# Designing a minibinder against a Trueperaceae protein

The target is the organic solvent tolerance-like N-terminal domain-containing protein of a Trueperaceae bacterium, possibly just one domain of it.

Target sequence: MALALLAASALAEDAAPLAELTVTAFGAQTLDLATGFTELPDGGIVVDQGSGVRLEAPWLRYADGERLEATEAVLTGAFGTMDAAEVVLDLERRLLIVEGGMTLRVDGAVVRARSLRFDADDGWLWARGDVSGDAPTFEAALLLYDTASGRIVLAPAYAYEDGPLLLRADADGAALQLTPERDETGAIVGYDASTALDADVAERLAAASEE

Starting binder: MIKNALDDGIVIYHFKDDGNTYPVTVYYKDEDGEKKPIVFIDSDPDELTDEVLDKIYEFFERQYDNVEFI

Modelled complex:
Amino acid sequence: MALALLAASALAEDAAPLAELTVTAFGAQTLDLATGFTELPDGGIVVDQGSGVRLEAPWLRYADGERLEATEAVLTGAFGTMDAAEVVLDLERRLLIVEGGMTLRVDGAVVRARSLRFDADDGWLWARGDVSGDAPTFEAALLLYDTASGRIVLAPAYAYEDGPLLLRADADGAALQLTPERDETGAIVGYDASTALDADVAERLAAASEE
Amino acid sequence: MIKNALDDGIVIYHFKDDGNTYPVTVYYKDEDGEKKPIVFIDSDPDELTDEVLDKIYEFFERQYDNVEFI
Repeated sequence: MALALLAASALAEDAAPLAELTVTAFGAQTLDLATGFTELPDGGIVVDQGSGVRLEAPWLRYADGERLEATEAVLTGAFGTMDAAEVVLDLERRLLIVEGGMTLRVDGAVVRARSLRFDADDGWLWARGDVSGDAPTFEAALLLYDTASGRIVLAPAYAYEDGPLLLRADADGAALQLTPERDETGAIVGYDASTALDADVAERLAAASEE
Repeated sequence: MIKNALDDGIVIYHFKDDGNTYPVTVYYKDEDGEKKPIVFIDSDPDELTDEVLDKIYEFFERQYDNVEFI
């Protein structure tokens, strides 16, 4: 009896993000036995089983247990769609790394940056390099995002515009935390803006800034 | 872990070692509603070392529990 219950529990287990990837190649694959990398010169599709995020690229390569690399990638998921020049899925660190520029599209809003990182273990995302968005309009040196709570941080120098509200800080100024205000359904209906950072946000911002 | 998705078609792998290329063809048989990968090493057996062959086997066995080599 107890073994049947344990088996049912094991069957209900979910995959974690950046732990199990499934690859579909568009053409032949080349595996280099000296390096352990498999190259897909005609590109392919990668699905992260834990998050359901789908990556499609005209070129990619991977080494199982270590990482997957792609160029000119399009990532699609519950967040929306992201175009990324260079992507690394680092399976040892459980880290998504984007370099060379990215454009994120969410519900008609556009966010741009030169680089982005997402830590699958703690759920924090941070973007650097001329970070900008258009709904609401903002610019920042660094954007930090907590996927669990929806809190956003704009690190200086930044500019943020929300209707008649205009907030700015020079490079020496304090960071801005945007805390979502939610309705009864959980939908975000606004943000409370503050330069008083939550303690965990301040710690994560310091860590992200060193990276 | 990174796995290739099971597919209805034929997939060609080119295993490279020390400047040599070893073609391997994979296709999928339907056995009782379950796809089974069949791996055909399309290289002259005299041109394969035990080390290269072991690496090819390891690559596919890591991905699939039910793989068959022919």

Every structure and every effect on binding here comes from computation, not measurement.

## The binder's strands and helix

Round 1 combines I2P, F59Y and R62M. On the binder's first strand, Ile2 packs against the target's Leu21, Tyr62, Asp64 and Leu91, with a backbone hydrogen bond to Asp64. On its helix, Phe59 touches target Leu31 and Arg62 forms a salt bridge with Asp64. Should we expect weaker binding?

Prediction: yes, weaker, so the starting design remains the parent, our best so far. No reliable pose emerges. Proline may disrupt the strand and methionine cannot form the salt bridge, but their effects are inseparable here.

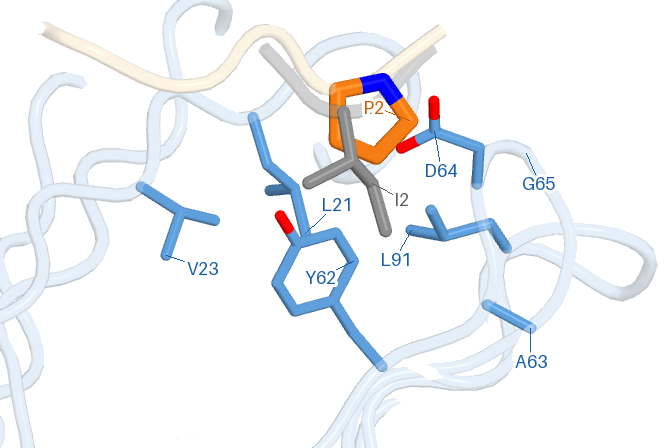
I2P beside target Leu21, Tyr62, Asp64 and Leu91, with the old side chain gray, the new orange and target residues blue. In every panel, a dashed line is a polar contact in that particular model; some don't hold up in repeat predictions, and the text doesn't count them.

Round 2 makes Y13I, F15Y and D17K on the second strand, where Tyr13 touches target Gln29, Phe15 touches Leu31 and Leu33, and Asp17 touches Leu33. Would we prefer this variant?

Prediction: no, the parent binds better. The variant's placement is uncertain, and no single swap can be blamed.

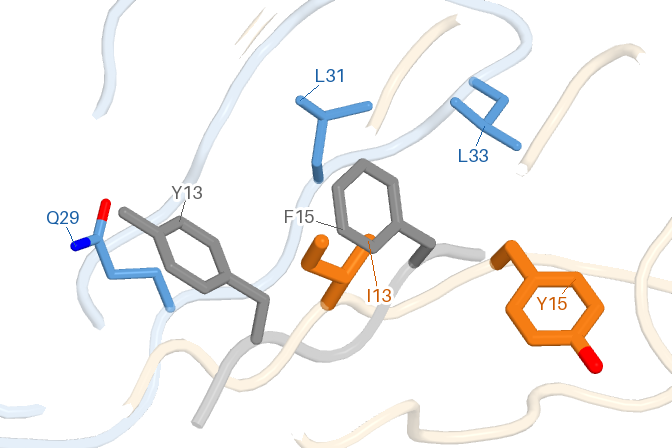
F15Y and Y13I, overlaid on the parent's pose, near target Gln29, Leu31 and Leu33.

Round 3 tries F15L alone, replacing the ring that lies against target Leu31 and Leu33. Is this a stronger binder?

Prediction: yes, stronger, and it becomes the parent. Leu15 keeps only Leu31, and binder His14 stops packing against target Thr30. Leucine suits a hydrophobic patch, but these losses do not explain the gain.

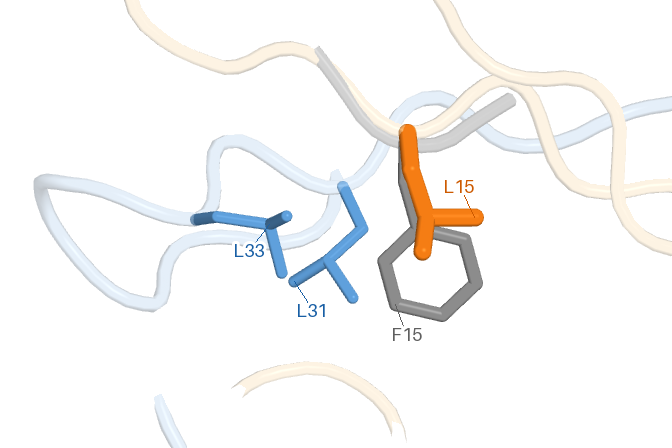
F15L beside target Leu31 and Leu33.

Round 4, Y13F, removes the hydroxyl from the ring resting on target Gln29. Tighter or looser?

Prediction: tighter, and we keep it. Phe13 still rests on Gln29. Perhaps the hydroxyl was partly shielded from water without a good hydrogen-bond partner.

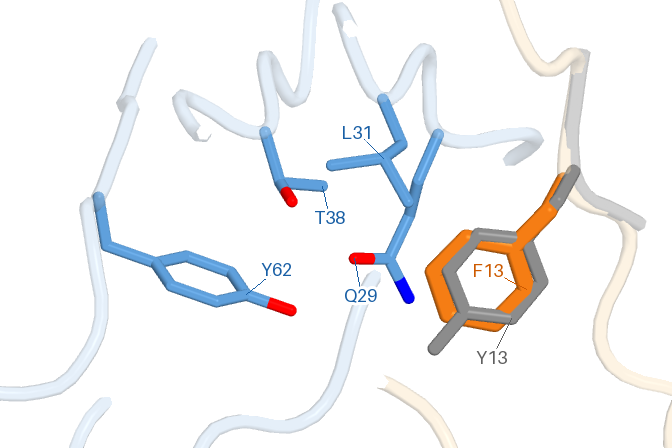
Y13F among target Gln29, Leu31, Thr38 and Tyr62.

## The pocket around target Leu21 and the neighboring strand

Round 5, I2K, puts a charge where isoleucine meets target Leu21, Tyr62, Asp64 and Leu91. Does that improve or worsen binding?

Prediction: it worsens it greatly, leaving no dependable pose. Despite nearby Asp64, this largely hydrophobic pocket probably cannot accommodate a charge.

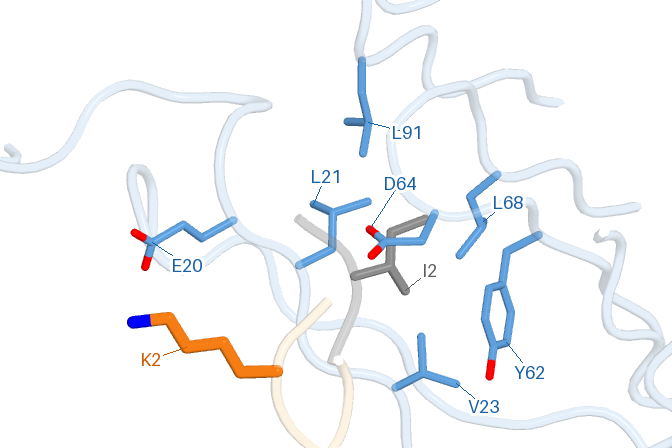
I2K, overlaid on the parent's pose, near target Leu21, Tyr62, Asp64 and Leu91.

Round 6 pairs I2A, in that same pocket, with F59Y, where the binder's helix meets target Leu31. Would this improve our design?

Prediction: no, a setback. Ala2 keeps Tyr62 and the backbone bond to Asp64 but loses Leu21 and Leu91. Tyr59 keeps Leu31 and adds a hydrogen bond to target Thr38. An underfilled pocket is a plausible cause, though neither swap is isolated.

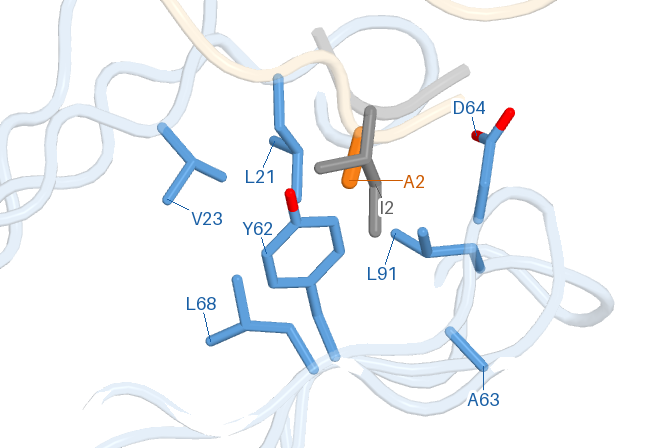
I2A among target Leu21, Tyr62, Asp64 and Leu91.

Round 7 makes K16I on the second strand. Lys16 packs against target Thr30, and its backbone pairs with Leu31 and Leu33. Should we anticipate weaker binding?

Prediction: no, comparable binding, so the parent stays. Ile16 retains all these contacts, suggesting that the charge matters little.

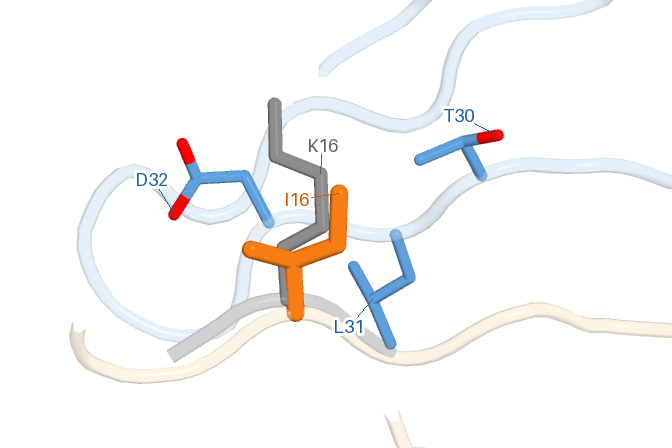
K16I beside target Thr30, Leu31 and Asp32.

Round 8, I2V, shortens the side chain touching target Leu21, Tyr62, Asp64 and Leu91 by one carbon. Is it preferable?

Prediction: no, neither binds better, and Ile2 stays. Val2 trades Leu91 for Val23, while binder Leu15 loses a contact with target Leu33 that it had regained. Another branched hydrophobic residue apparently fills the pocket adequately.

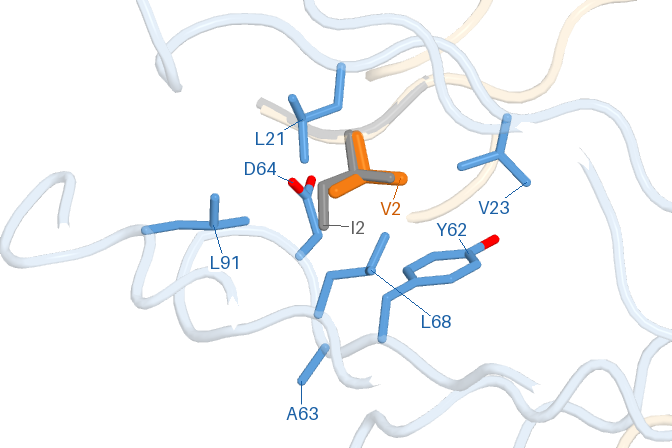
I2V among target Leu21, Val23, Tyr62 and Leu91.

## Along the paired strands

Round 9 combines K3Y, V11L and L15F. The backbone of Lys3 pairs with target Leu21 and Val23, Val11 grazes Gln29, and Leu15 touches Leu31 and Leu33. Is the variant stronger?

Prediction: yes, stronger, and all three swaps carry forward. Tyr3 keeps the backbone pairing and lies against target Glu20, Leu11 makes no consistent contact, and Phe15 covers both leucines. The added packing may help, but the gain belongs to the set.

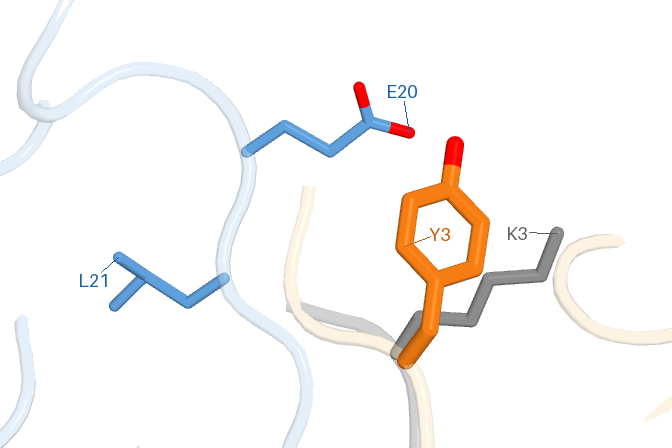
K3Y beside target Glu20 and Leu21.

Round 10, F13S, replaces the ring on target Gln29 with a small polar side chain. Does the binder hold tighter or looser?

Prediction: far looser. Ser13 hydrogen-bonds to Gln29, which apparently cannot repay the loss of the ring's broad surface.

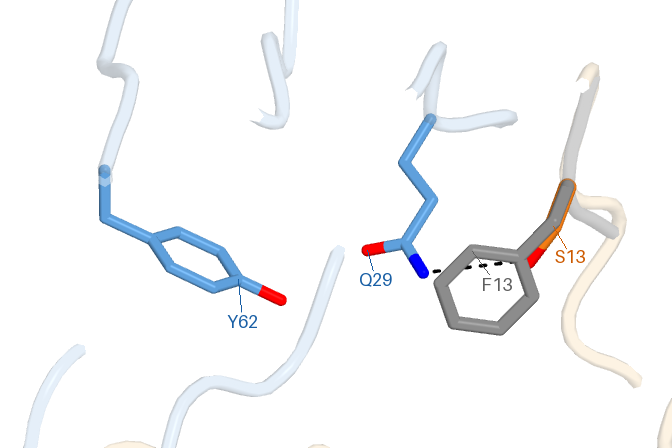
F13S beside target Gln29 and Tyr62.

Round 11 makes A5S and D17K. Ala5, in the loop after the first strand, forms a backbone hydrogen bond with target Val23, and Asp17 touches Leu33. Does the pair improve or worsen binding?

Prediction: it improves it, giving a new parent. Both contacts persist, so they offer no explanation. Lysine might better suit the nearby acidic Asp32 of the target, but no salt bridge appears and neither swap is tested alone.

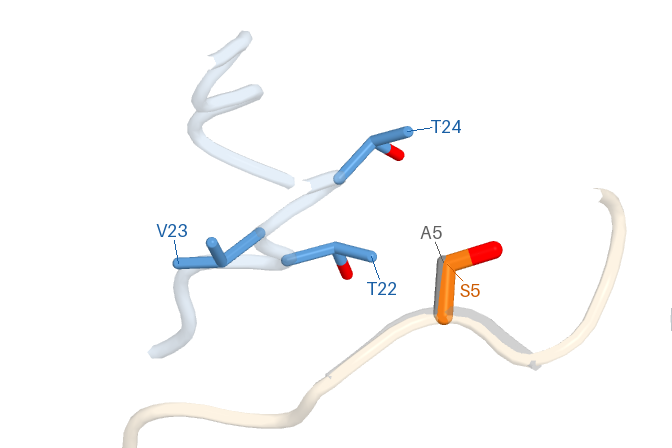
A5S beside target Thr22, Val23 and Thr24.

Round 12 combines S5G and R62H. Ser5 bonds to the backbone of target Val23, and binder Arg62 forms the salt bridge with Asp64. Would adopting these be an improvement?

Prediction: no, a large setback. Gly5 keeps its backbone bond, while His62 offers Asp64 only a hydrogen bond. The lost charge pair, a floppier loop, or both could be responsible.

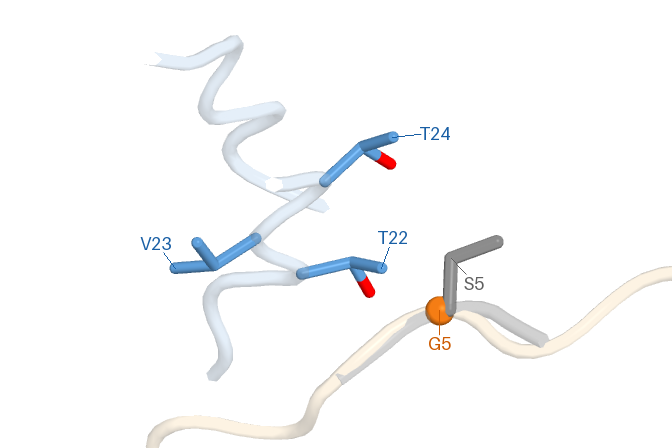
S5G beside target Thr22, Val23 and Thr24.

## The contacts around target Tyr62 and Leu31

Round 13 tries I2V on the current parent, whose Ile2 still meets target Leu21, Tyr62, Asp64 and Leu91. Would we expect it to bind less well?

Prediction: no, about equally, and the parent stands. Valine again exchanges Leu91 for Val23, seemingly an even trade.

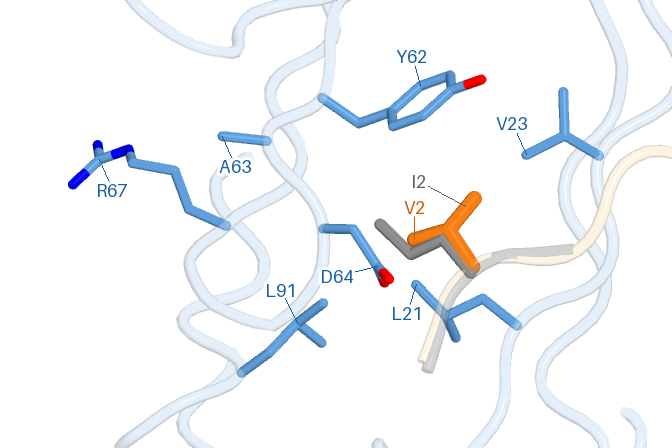
I2V near target Leu21, Val23, Tyr62 and Leu91.

Round 14, F13Y, restores the hydroxyl to the ring on target Gln29. Would we choose this over the parent?

Prediction: no, the parent binds far better. Tyr13 still packs against Gln29, and binder Ser5 even gains target Thr24. The contacts do not explain so large a drop, but its direction agrees with round 4: the hydroxyl seems unwelcome.

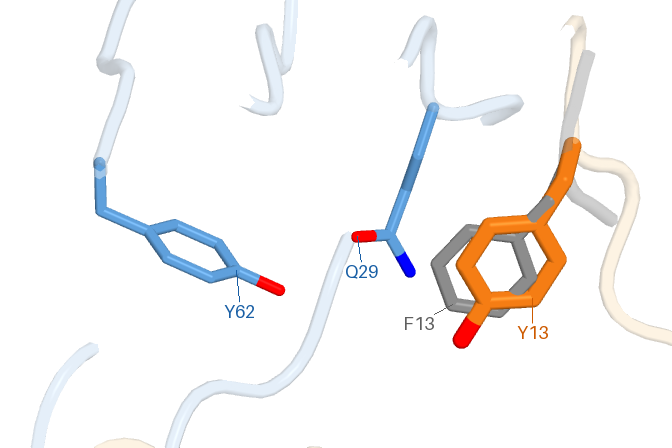
F13Y beside target Gln29 and Tyr62.

Round 15 revisits F15L, where Phe15 covers target Leu31 and Leu33. Does leucine make a stronger binder?

Prediction: no, weaker. Leu15 touches both leucines, but Val52 on the binder's helix loses target Leu33. The same swap helped in round 3, so the preferred size here seems to depend on the rest of the binder.

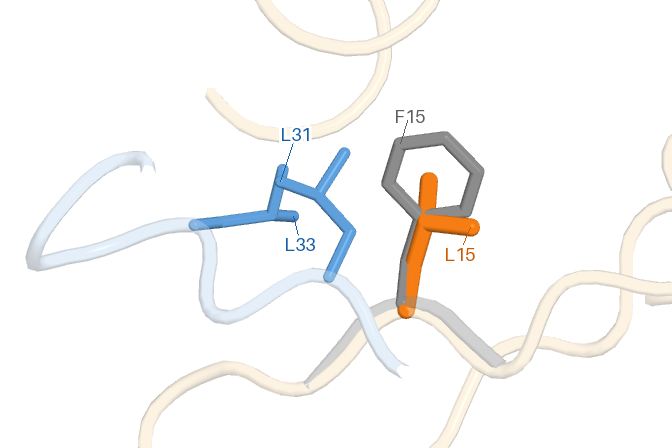
F15L against target Leu31 and Leu33.

Round 16 applies I2K to this parent, replacing the isoleucine against target Leu21, Tyr62, Asp64 and Leu91. Is binding tighter or looser?

Prediction: much looser, with no trustworthy pose. As in round 5, burying a charge is the likely problem.

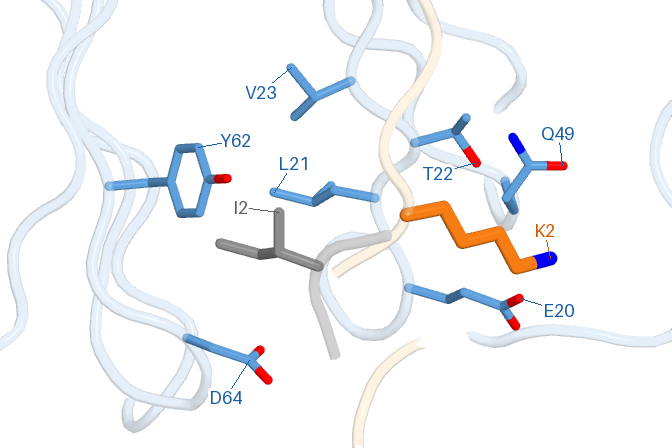
I2K, overlaid on the parent's pose, near target Glu20, Leu21, Tyr62 and Asp64.

## What the target wants

The best design comes from round 11 and differs from the start by K3Y, A5S, V11L, Y13F and D17K. It has a confidently modelled interface and is predicted to bind far better than the starting design.

Final binder: MIYNSLDDGILIFHFKKDGNTYPVTVYYKDEDGEKKPIVFIDSDPDELTDEVLDKIYEFFERQYDNVEFI

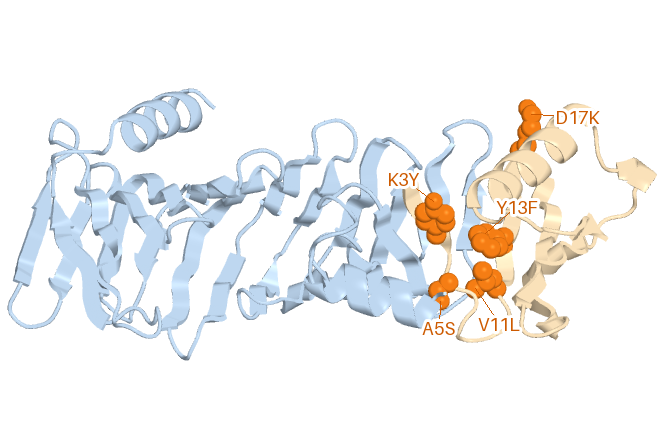
The final complex, with the target pale blue, the binder pale orange and side chains changed from the start as orange spheres.

The predictions favor a binder that pairs its backbone with two stretches of the target, Ala19 to Val23 and Gln29 to Leu33. Binder position 2 needs a branched hydrophobic residue, isoleucine or valine, for the pocket by target Leu21 and Tyr62. Position 13 does best with phenylalanine against Gln29. Position 15 suits a hydrophobic residue over Leu31 and Leu33, with phenylalanine preferred in the final context, while position 16 accepts lysine or isoleucine.

The binder's Tyr3, Ser5, Leu11 and Lys17 are favored only as members of groups. Its Arg62 seems worth keeping opposite target Asp64, although it was never changed alone.

The predictions argue most clearly against lysine at position 2 and serine or tyrosine at 13, and less certainly against proline or alanine at 2 and glycine at 5. In these models, an added hydrogen bond is no guarantee of better binding.